# Shaping a minibinder against a Rhodospirillales solute-binding protein

The target was a solute-binding protein family 3/N-terminal domain-containing protein from Rhodospirillales.

Target sequence: MMRVFIRGLFLLAMAWGGGGTAAAETVRVGGYPFPPFVEADGSGLARDLIDTLNKAQSDYVFTFVPVAARRRYGDLAEGRFDVMFFESPEWEWAEKGLPVDFTAIYLRGGEVFVARAQPGRGQDYFAELKGKSLVGILGYHYGFADFDADPGRLARDWNMKLVGSHSSSIDMVLAGRVDMAVVTDSYLWTYLGRTPEARRALLVSERLDQVYRHRALVRRGGPIAVATLDELLRRLDKDGTLPALWKRAGIVR

Starting binder: MKRDLTDDEFYDYAYDLYDELEDNKITLDEAIERLRAYLASYPNGAAFSPLFDDFEKLFDQFDEYR

Predicted complex (target, then binder):
Amino acid sequence: MMRVFIRGLFLLAMAWGGGGTAAAETVRVGGYPFPPFVEADGSGLARDLIDTLNKAQSDYVFTFVPVAARRRYGDLAEGRFDVMFFESPEWEWAEKGLPVDFTAIYLRGGEVFVARAQPGRGQDYFAELKGKSLVGILGYHYGFADFDADPGRLARDWNMKLVGSHSSSIDMVLAGRVDMAVVTDSYLWTYLGRTPEARRALLVSERLDQVYRHRALVRRGGPIAVATLDELLRRLDKDGTLPALWKRAGIVR
Amino acid sequence: MKRDLTDDEFYDYAYDLYDELEDNKITLDEAIERLRAYLASYPNGAAFSPLFDDFEKLFDQFDEYR
């Protein structure tokens, strides 16, 4: 007598991941000291933009990675960050031959010259840079020097010293140690708004050393495609989110 | 040293330290100590204290957790 018992109950233990969504992709945003966009402590407008992007979608988590200005190229090549905001293709990226793409421009700005105010000194003071001493930031690129950043060439060809901060540059001008500083215009507006004595003691150029055409740099082969980030930025611009952010930060006049 | 340090000499030395840091040839602590010792060797080294502080912060960009 053969017994056949059939157990039709089959426990399916195979989880195909269950149609659950994957965890959001982490996108590392590199930033070097570039106030007001990136402050030395890693705060600033880049962090506010990261927070805005994280609130606006759920496919990505943007995080901040501090970067030294002159190491941005090596750090990108090593995969230490994937995106950099407030960047420009004019700042040595083509010369480095690195696999990067750039979004459209989402913000404009500039750099200006700053000198000590003196009786009879006007805008014509800024027309000729040769024969004057300059101070700027180590790792920045300067329009008057065809976007050069090399300390030796800037010193030799332009009598330019390089320091770590705009506040140090301005202090050198006020102390009479250099004739002119080159300063990010949005930093300067906030600084002068908070320091009325400096506003009276300084002459600010109408001449721009450069116009900032801020784009996001995107590493090819990273967690986000340039087209995707570009669409996110365009959407936030069109719906007023980015314009409101720029206005709250005091960087649009 | 009996003579004063010039601005050009300070910047040349500081830039050389920055280049060595960038190339991983020296540590952050070595760069800071060399710059401090360099200034201490000159009668006017104290006049560079604001620039020393600025370059110390600039060198801190190469800290491990930067």

All structures here were modelled rather than measured, so every effect on binding is a prediction.

## The third helix

The first candidate carried Phe55Gly, removing a binder ring that only grazed target Leu162. Predicted binding was much weaker, and the model could not place the binder with confidence. So marginal a contact hardly explains this; glycine probably destabilized the helix or left a hole in the binder's core.

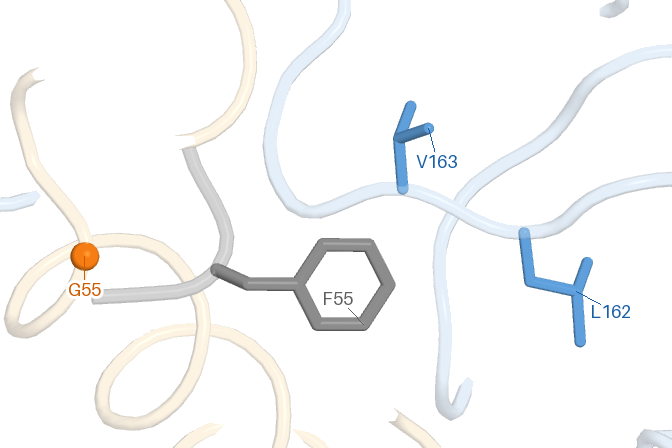
Phe55Gly overlaid on the earlier pose near target Leu162 and Val163, with the old side chain gray, the new one orange and target residues blue. In every panel, a dashed line is a polar contact in that particular model; the text goes by what most predictions agree on, which may be fewer bonds.

Phe62Glu replaced a ring that lay against target Ala68 and Arg71. This candidate came out far ahead in the prediction and became the template. Glu62 formed a salt bridge and a backbone hydrogen bond with Arg71. Charge pairing likely contributed, but neighbors also adjusted: binder Tyr65 engaged target Pro33 and Ala40, and the backbone of binder Ala47 bonded to target Arg177.

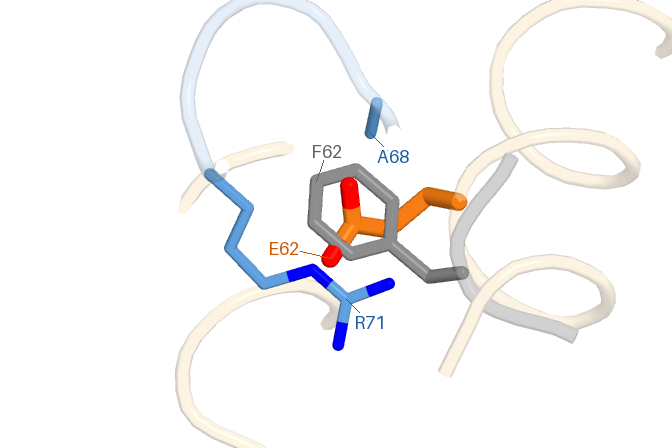
Phe62Glu beside target Ala68 and Arg71.

Next came Tyr65Leu. The tyrosine had covered target Pro33, Pro66, Val67 and Ala68 and hydrogen-bonded to the Ala40 backbone. The modelled interface deteriorated sharply. Leucine kept the stretch from Pro66 to Ala68 but reached neither Pro33 nor Ala40, though those losses alone may not account for the drop.

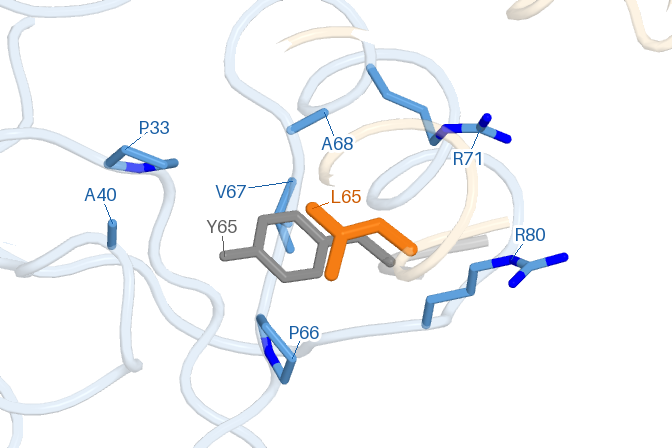
Tyr65Leu among target Pro33, Ala40, Pro66, Val67 and Ala68.

Phe48Asp and Gln61Glu altered residues that lightly brushed the target, Phe48 at Arg177 and Gln61 at Pro33 and Ala40. Together they were expected to hurt considerably. Neither acid found a firm partner, the binder shifted, and its Ala47 and Asp54 lost hydrogen bonds to target Arg177 and Gly164, respectively. Uncompensated charge was a plausible cause.

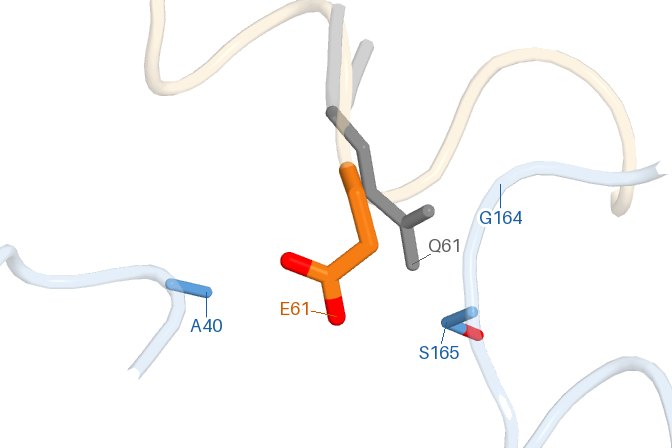
Gln61Glu near target Ala40, Gly164 and Ser165, with the old binder overlaid on the new pose.

Glu64Arg, at a position without steady target contact, was paired with Tyr65Ala, which removed the ring spanning target Pro33 and Pro66 to Ala68. The candidate was predicted to bind more tightly and became the template. Ala65 nestled against target Val67 and Ala68, its backbone bonding to Arg71, while Arg64 just reached Pro66. The tyrosine was evidently dispensable here, although neither mutation could be credited alone.

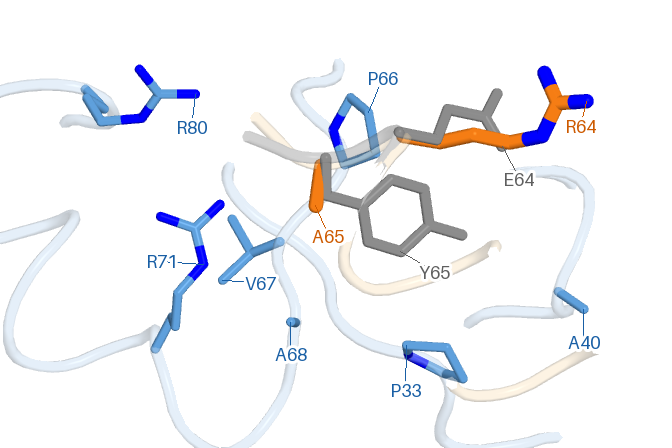
Tyr65Ala and Glu64Arg near target Pro66, Val67, Ala68 and Arg71.

## The second helix

Tyr38Phe removed a hydroxyl from a binder residue with no lasting target contact. Predicted binding was essentially unchanged, and the template stayed. Phenylalanine likewise remained clear of the target.

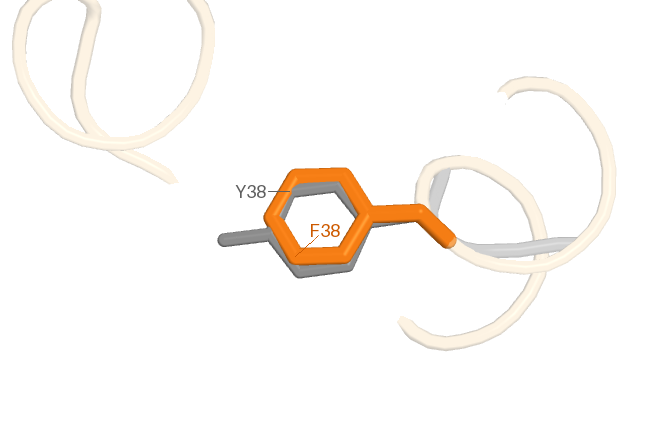
Tyr38Phe, with no target residue close enough to show.

## The face against the target's Lys161 to Val163 strand

One candidate combined Tyr15Arg, Leu51Met and Asp54Glu. Tyr15 had rested on target Leu138, Pro151 and Leu162, bonding to the Leu162 backbone. Leu51 had skimmed Val163, Met172 and Arg177, while Asp54 had touched Val163 and hydrogen-bonded to Gly164, Ser165 and Ser168. The trio fell far behind in the prediction. Arg15 retained only Pro151, Glu54 only Ser168, and Met51 leaned on Arg177. Loosening both helices' hold on this region probably did the damage.

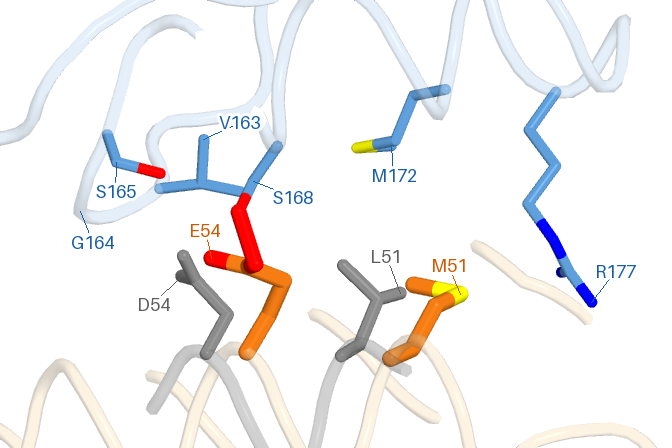
Asp54Glu and Leu51Met near target Val163, Gly164, Ser168, Met172 and Arg177.

Tyr11Phe, Phe55Tyr and Glu62Phe followed. Tyr11 had lain on target Lys161 and Val163, Phe55 had grazed Leu162, and Glu62 had paired with Arg71. The modelled interface improved, and all three mutations passed into the template. Phe11 extended its contacts to target Leu162 and Met172, Tyr55 hydrogen-bonded to the Leu162 backbone, and the restored Phe62 lay against Ala68 and Arg71. Binder Leu51 also settled onto Met172. The exchange plausibly took a hydroxyl out of a greasy patch and put one beside an available backbone partner, but the individual contributions were not separated.

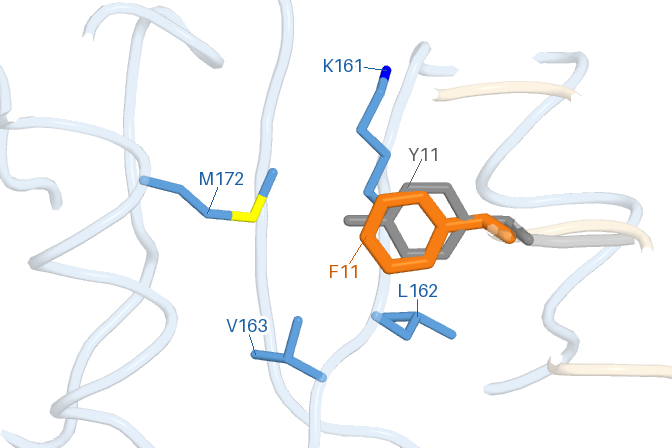
Tyr11Phe beside target Lys161, Leu162, Val163 and Met172.

Asp7Glu, Tyr15Trp and Tyr18Phe all fell on the first helix. Asp7 had formed a salt bridge with target Arg177, Tyr15 had contacted Pro151 and bonded to Leu162, and Tyr18 had touched Arg70 and Leu138. The candidate was predicted to bind much more weakly. Glu7 kept the bridge and Trp15 added contact with target Ala155, but the Leu162 hydrogen bond vanished and Phe18 let go of Arg70. The tyrosine hydroxyls may have mattered more than extra ring surface.

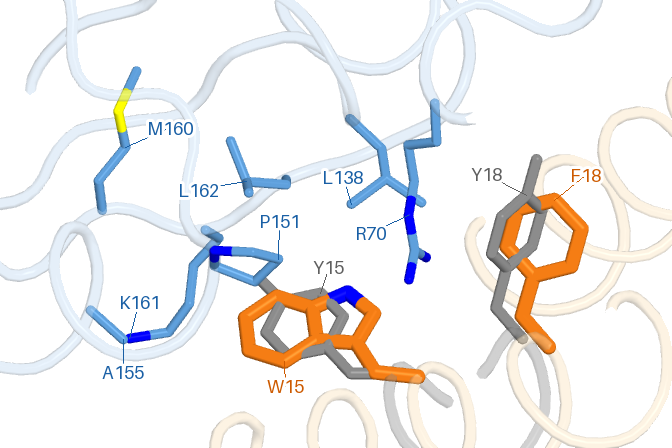
Tyr15Trp and Tyr18Phe near target Arg70, Leu138, Pro151, Ala155 and Leu162.

Phe11Trp and Leu51Asp changed residues that shared target Met172, with Phe11 also covering Lys161 to Val163. Predicted binding weakened greatly, and no reliable pose emerged. Tryptophan may have been too bulky, or aspartate too costly to bury beside methionine.

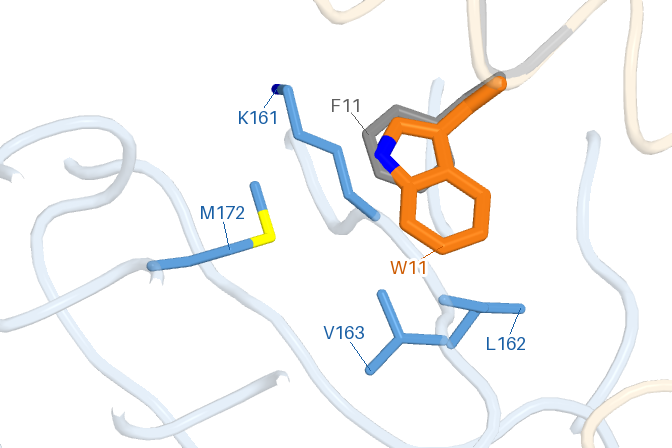
Phe11Trp overlaid on the earlier pose near target Lys161, Leu162, Val163 and Met172.

In the template, the Ala47 backbone bonded to target Arg177 and Leu51 touched Met172. Ala47Leu with Leu51Ala came out well behind in the prediction. The binder moved, and neither new residue held a steady contact. Relocating the bulk by one helical turn probably spoiled the fit.

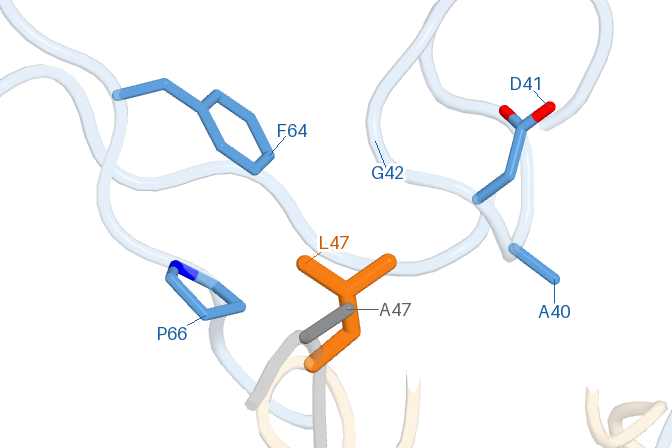
Ala47Leu near target Ala40, Asp41, Gly42, Phe64 and Pro66, with the old binder overlaid on the new pose.

## Acidic side chains

Glu56Asp shortened a binder residue that had no steady partner on the target. It was expected neither to help nor to hurt, and was not kept. Asp56 preserved the charge and also stayed out of the interface.

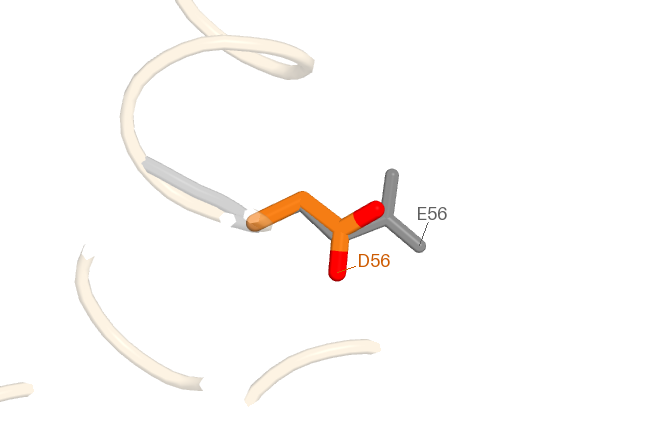
Glu56Asp, with no target residue close enough to show.

Asp8Glu and Asp19Glu lengthened the acids paired with target Lys161 and Arg70, while Asp54Leu replaced the one bonded to Gly164 and Ser168. The modelled interface deteriorated severely, leaving no trustworthy placement. Leucine's side chain cannot hydrogen-bond, making it the likeliest culprit, though the longer acids could have contributed.

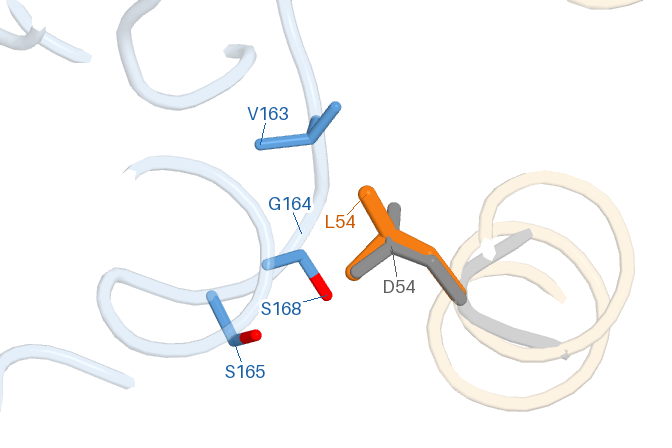
Asp54Leu overlaid on the earlier pose near target Val163, Gly164, Ser165 and Ser168.

Asp7Gln neutralized the partner of target Arg177, and Phe11Asp replaced the ring over Lys161 to Val163 and Met172. The pair was expected to hurt badly, and the binder's position became uncertain. Presumably it suffered from losing a salt bridge, from charging a nonpolar contact, or both.

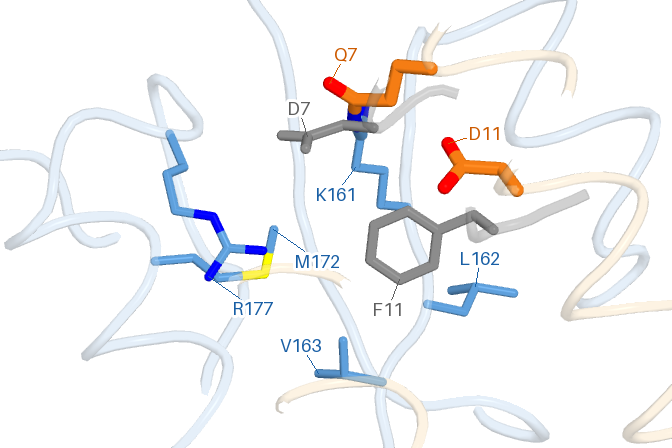
Phe11Asp and Asp7Gln near target Lys161 to Val163, Met172 and Arg177.

## Around the target's Pro66 to Arg70 stretch

Tyr42Phe, in a binder loop without steady target contact, accompanied Ala65Met. Ala65 now touched target Pro66 and Val67, with its backbone bonded to Arg80. The candidate drew level in the prediction, so the template stood. Phe42 found no partner. Met65 additionally reached Pro33 and Ala68, but binder Gln61 lost its hold on Pro33 and Val67, perhaps cancelling the gain.

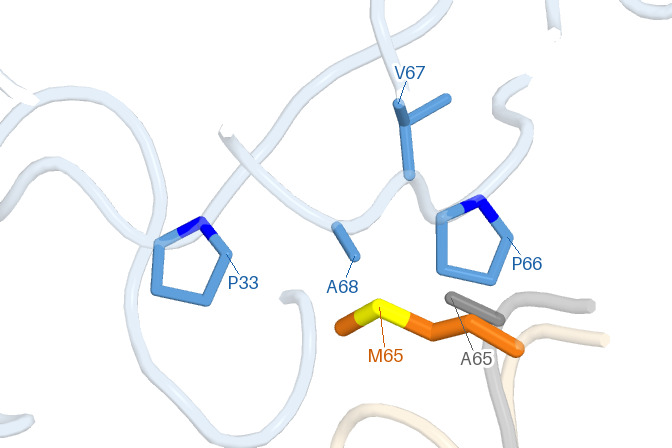
Ala65Met beside target Pro33, Pro66, Val67 and Ala68.

Tyr18Pro removed the ring lying against target Arg70 and Leu138. Predicted binding was far weaker. Pro18 retained only Leu138, and binder Glu22, Leu51 and Leu58 also lost packing contacts. Proline probably distorted the first helix, which would explain such scattered losses.

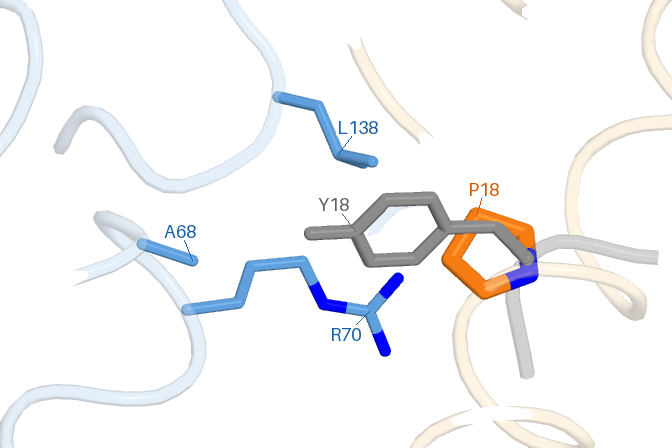
Tyr18Pro near target Ala68, Arg70 and Leu138.

Asp54Glu was also tried with Ala65Tyr. Asp54 had touched target Val163 and bonded to Gly164 and Ser168, and Ala65 had sat on Pro66 and Val67. This candidate was predicted to bind more weakly. Glu54 added a bond to target Ser165, and Tyr65 reached Pro33, Ala68 and Ala40. However, binder Leu58 left target Leu138, and Gln61 lost its bond to Val67. The larger side chains may have gained contacts at their neighbors' expense.

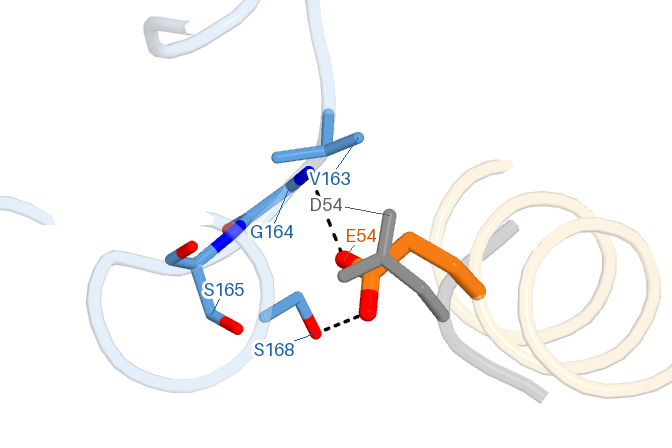
Asp54Glu beside target Val163, Gly164, Ser165 and Ser168.

## What the target wants

The best design was the template established by Tyr11Phe, Phe55Tyr and Glu62Phe. It differed from the start by Tyr11Phe, Phe55Tyr, Glu64Arg and Tyr65Ala, and was predicted to bind far more tightly, with a confidently modelled interface.

Final binder: MKRDLTDDEFFDYAYDLYDELEDNKITLDEAIERLRAYLASYPNGAAFSPLFDDYEKLFDQFDRAR

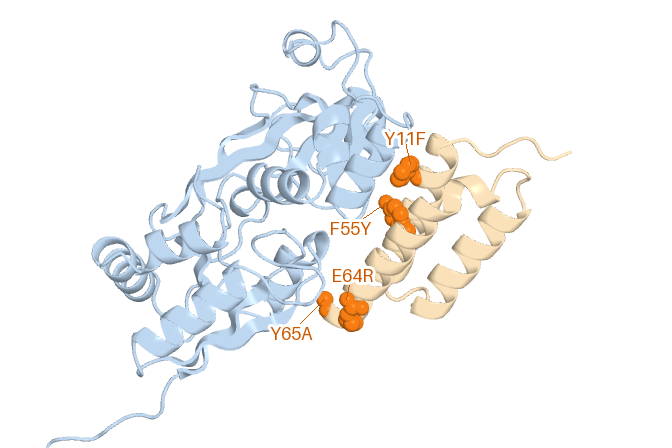
The final complex, with the target pale blue, the binder pale orange and side chains that differ from the start as orange spheres.

The predictions favored a nonpolar center, with binder Phe11 over target Lys161 to Val163 and binder Leu51 joining it on Met172. Around this they favored hydrogen bonds from binder Tyr15 and Tyr55 to the target's Leu162 backbone, and from the short acid Asp54 to target Gly164 and Ser168. Binder Tyr18 and Leu58 covered target Leu138.

Acids suited the basic rim, with binder Asp7 facing target Arg177, Asp8 facing Lys161, and Asp19 and Glu22 facing Arg70. Target Arg71 accepted either glutamate or phenylalanine at binder position 62, depending on context, and alanine sufficed at 65.

The predictions disfavored glycine at 55, proline at 18 and leucine at 65. They also disfavored candidates that put charge at 11 or 51 or replaced Tyr15 or Asp54, although those mutations were only tested in combinations. Extra contacts from a larger side chain were no guarantee of stronger predicted binding.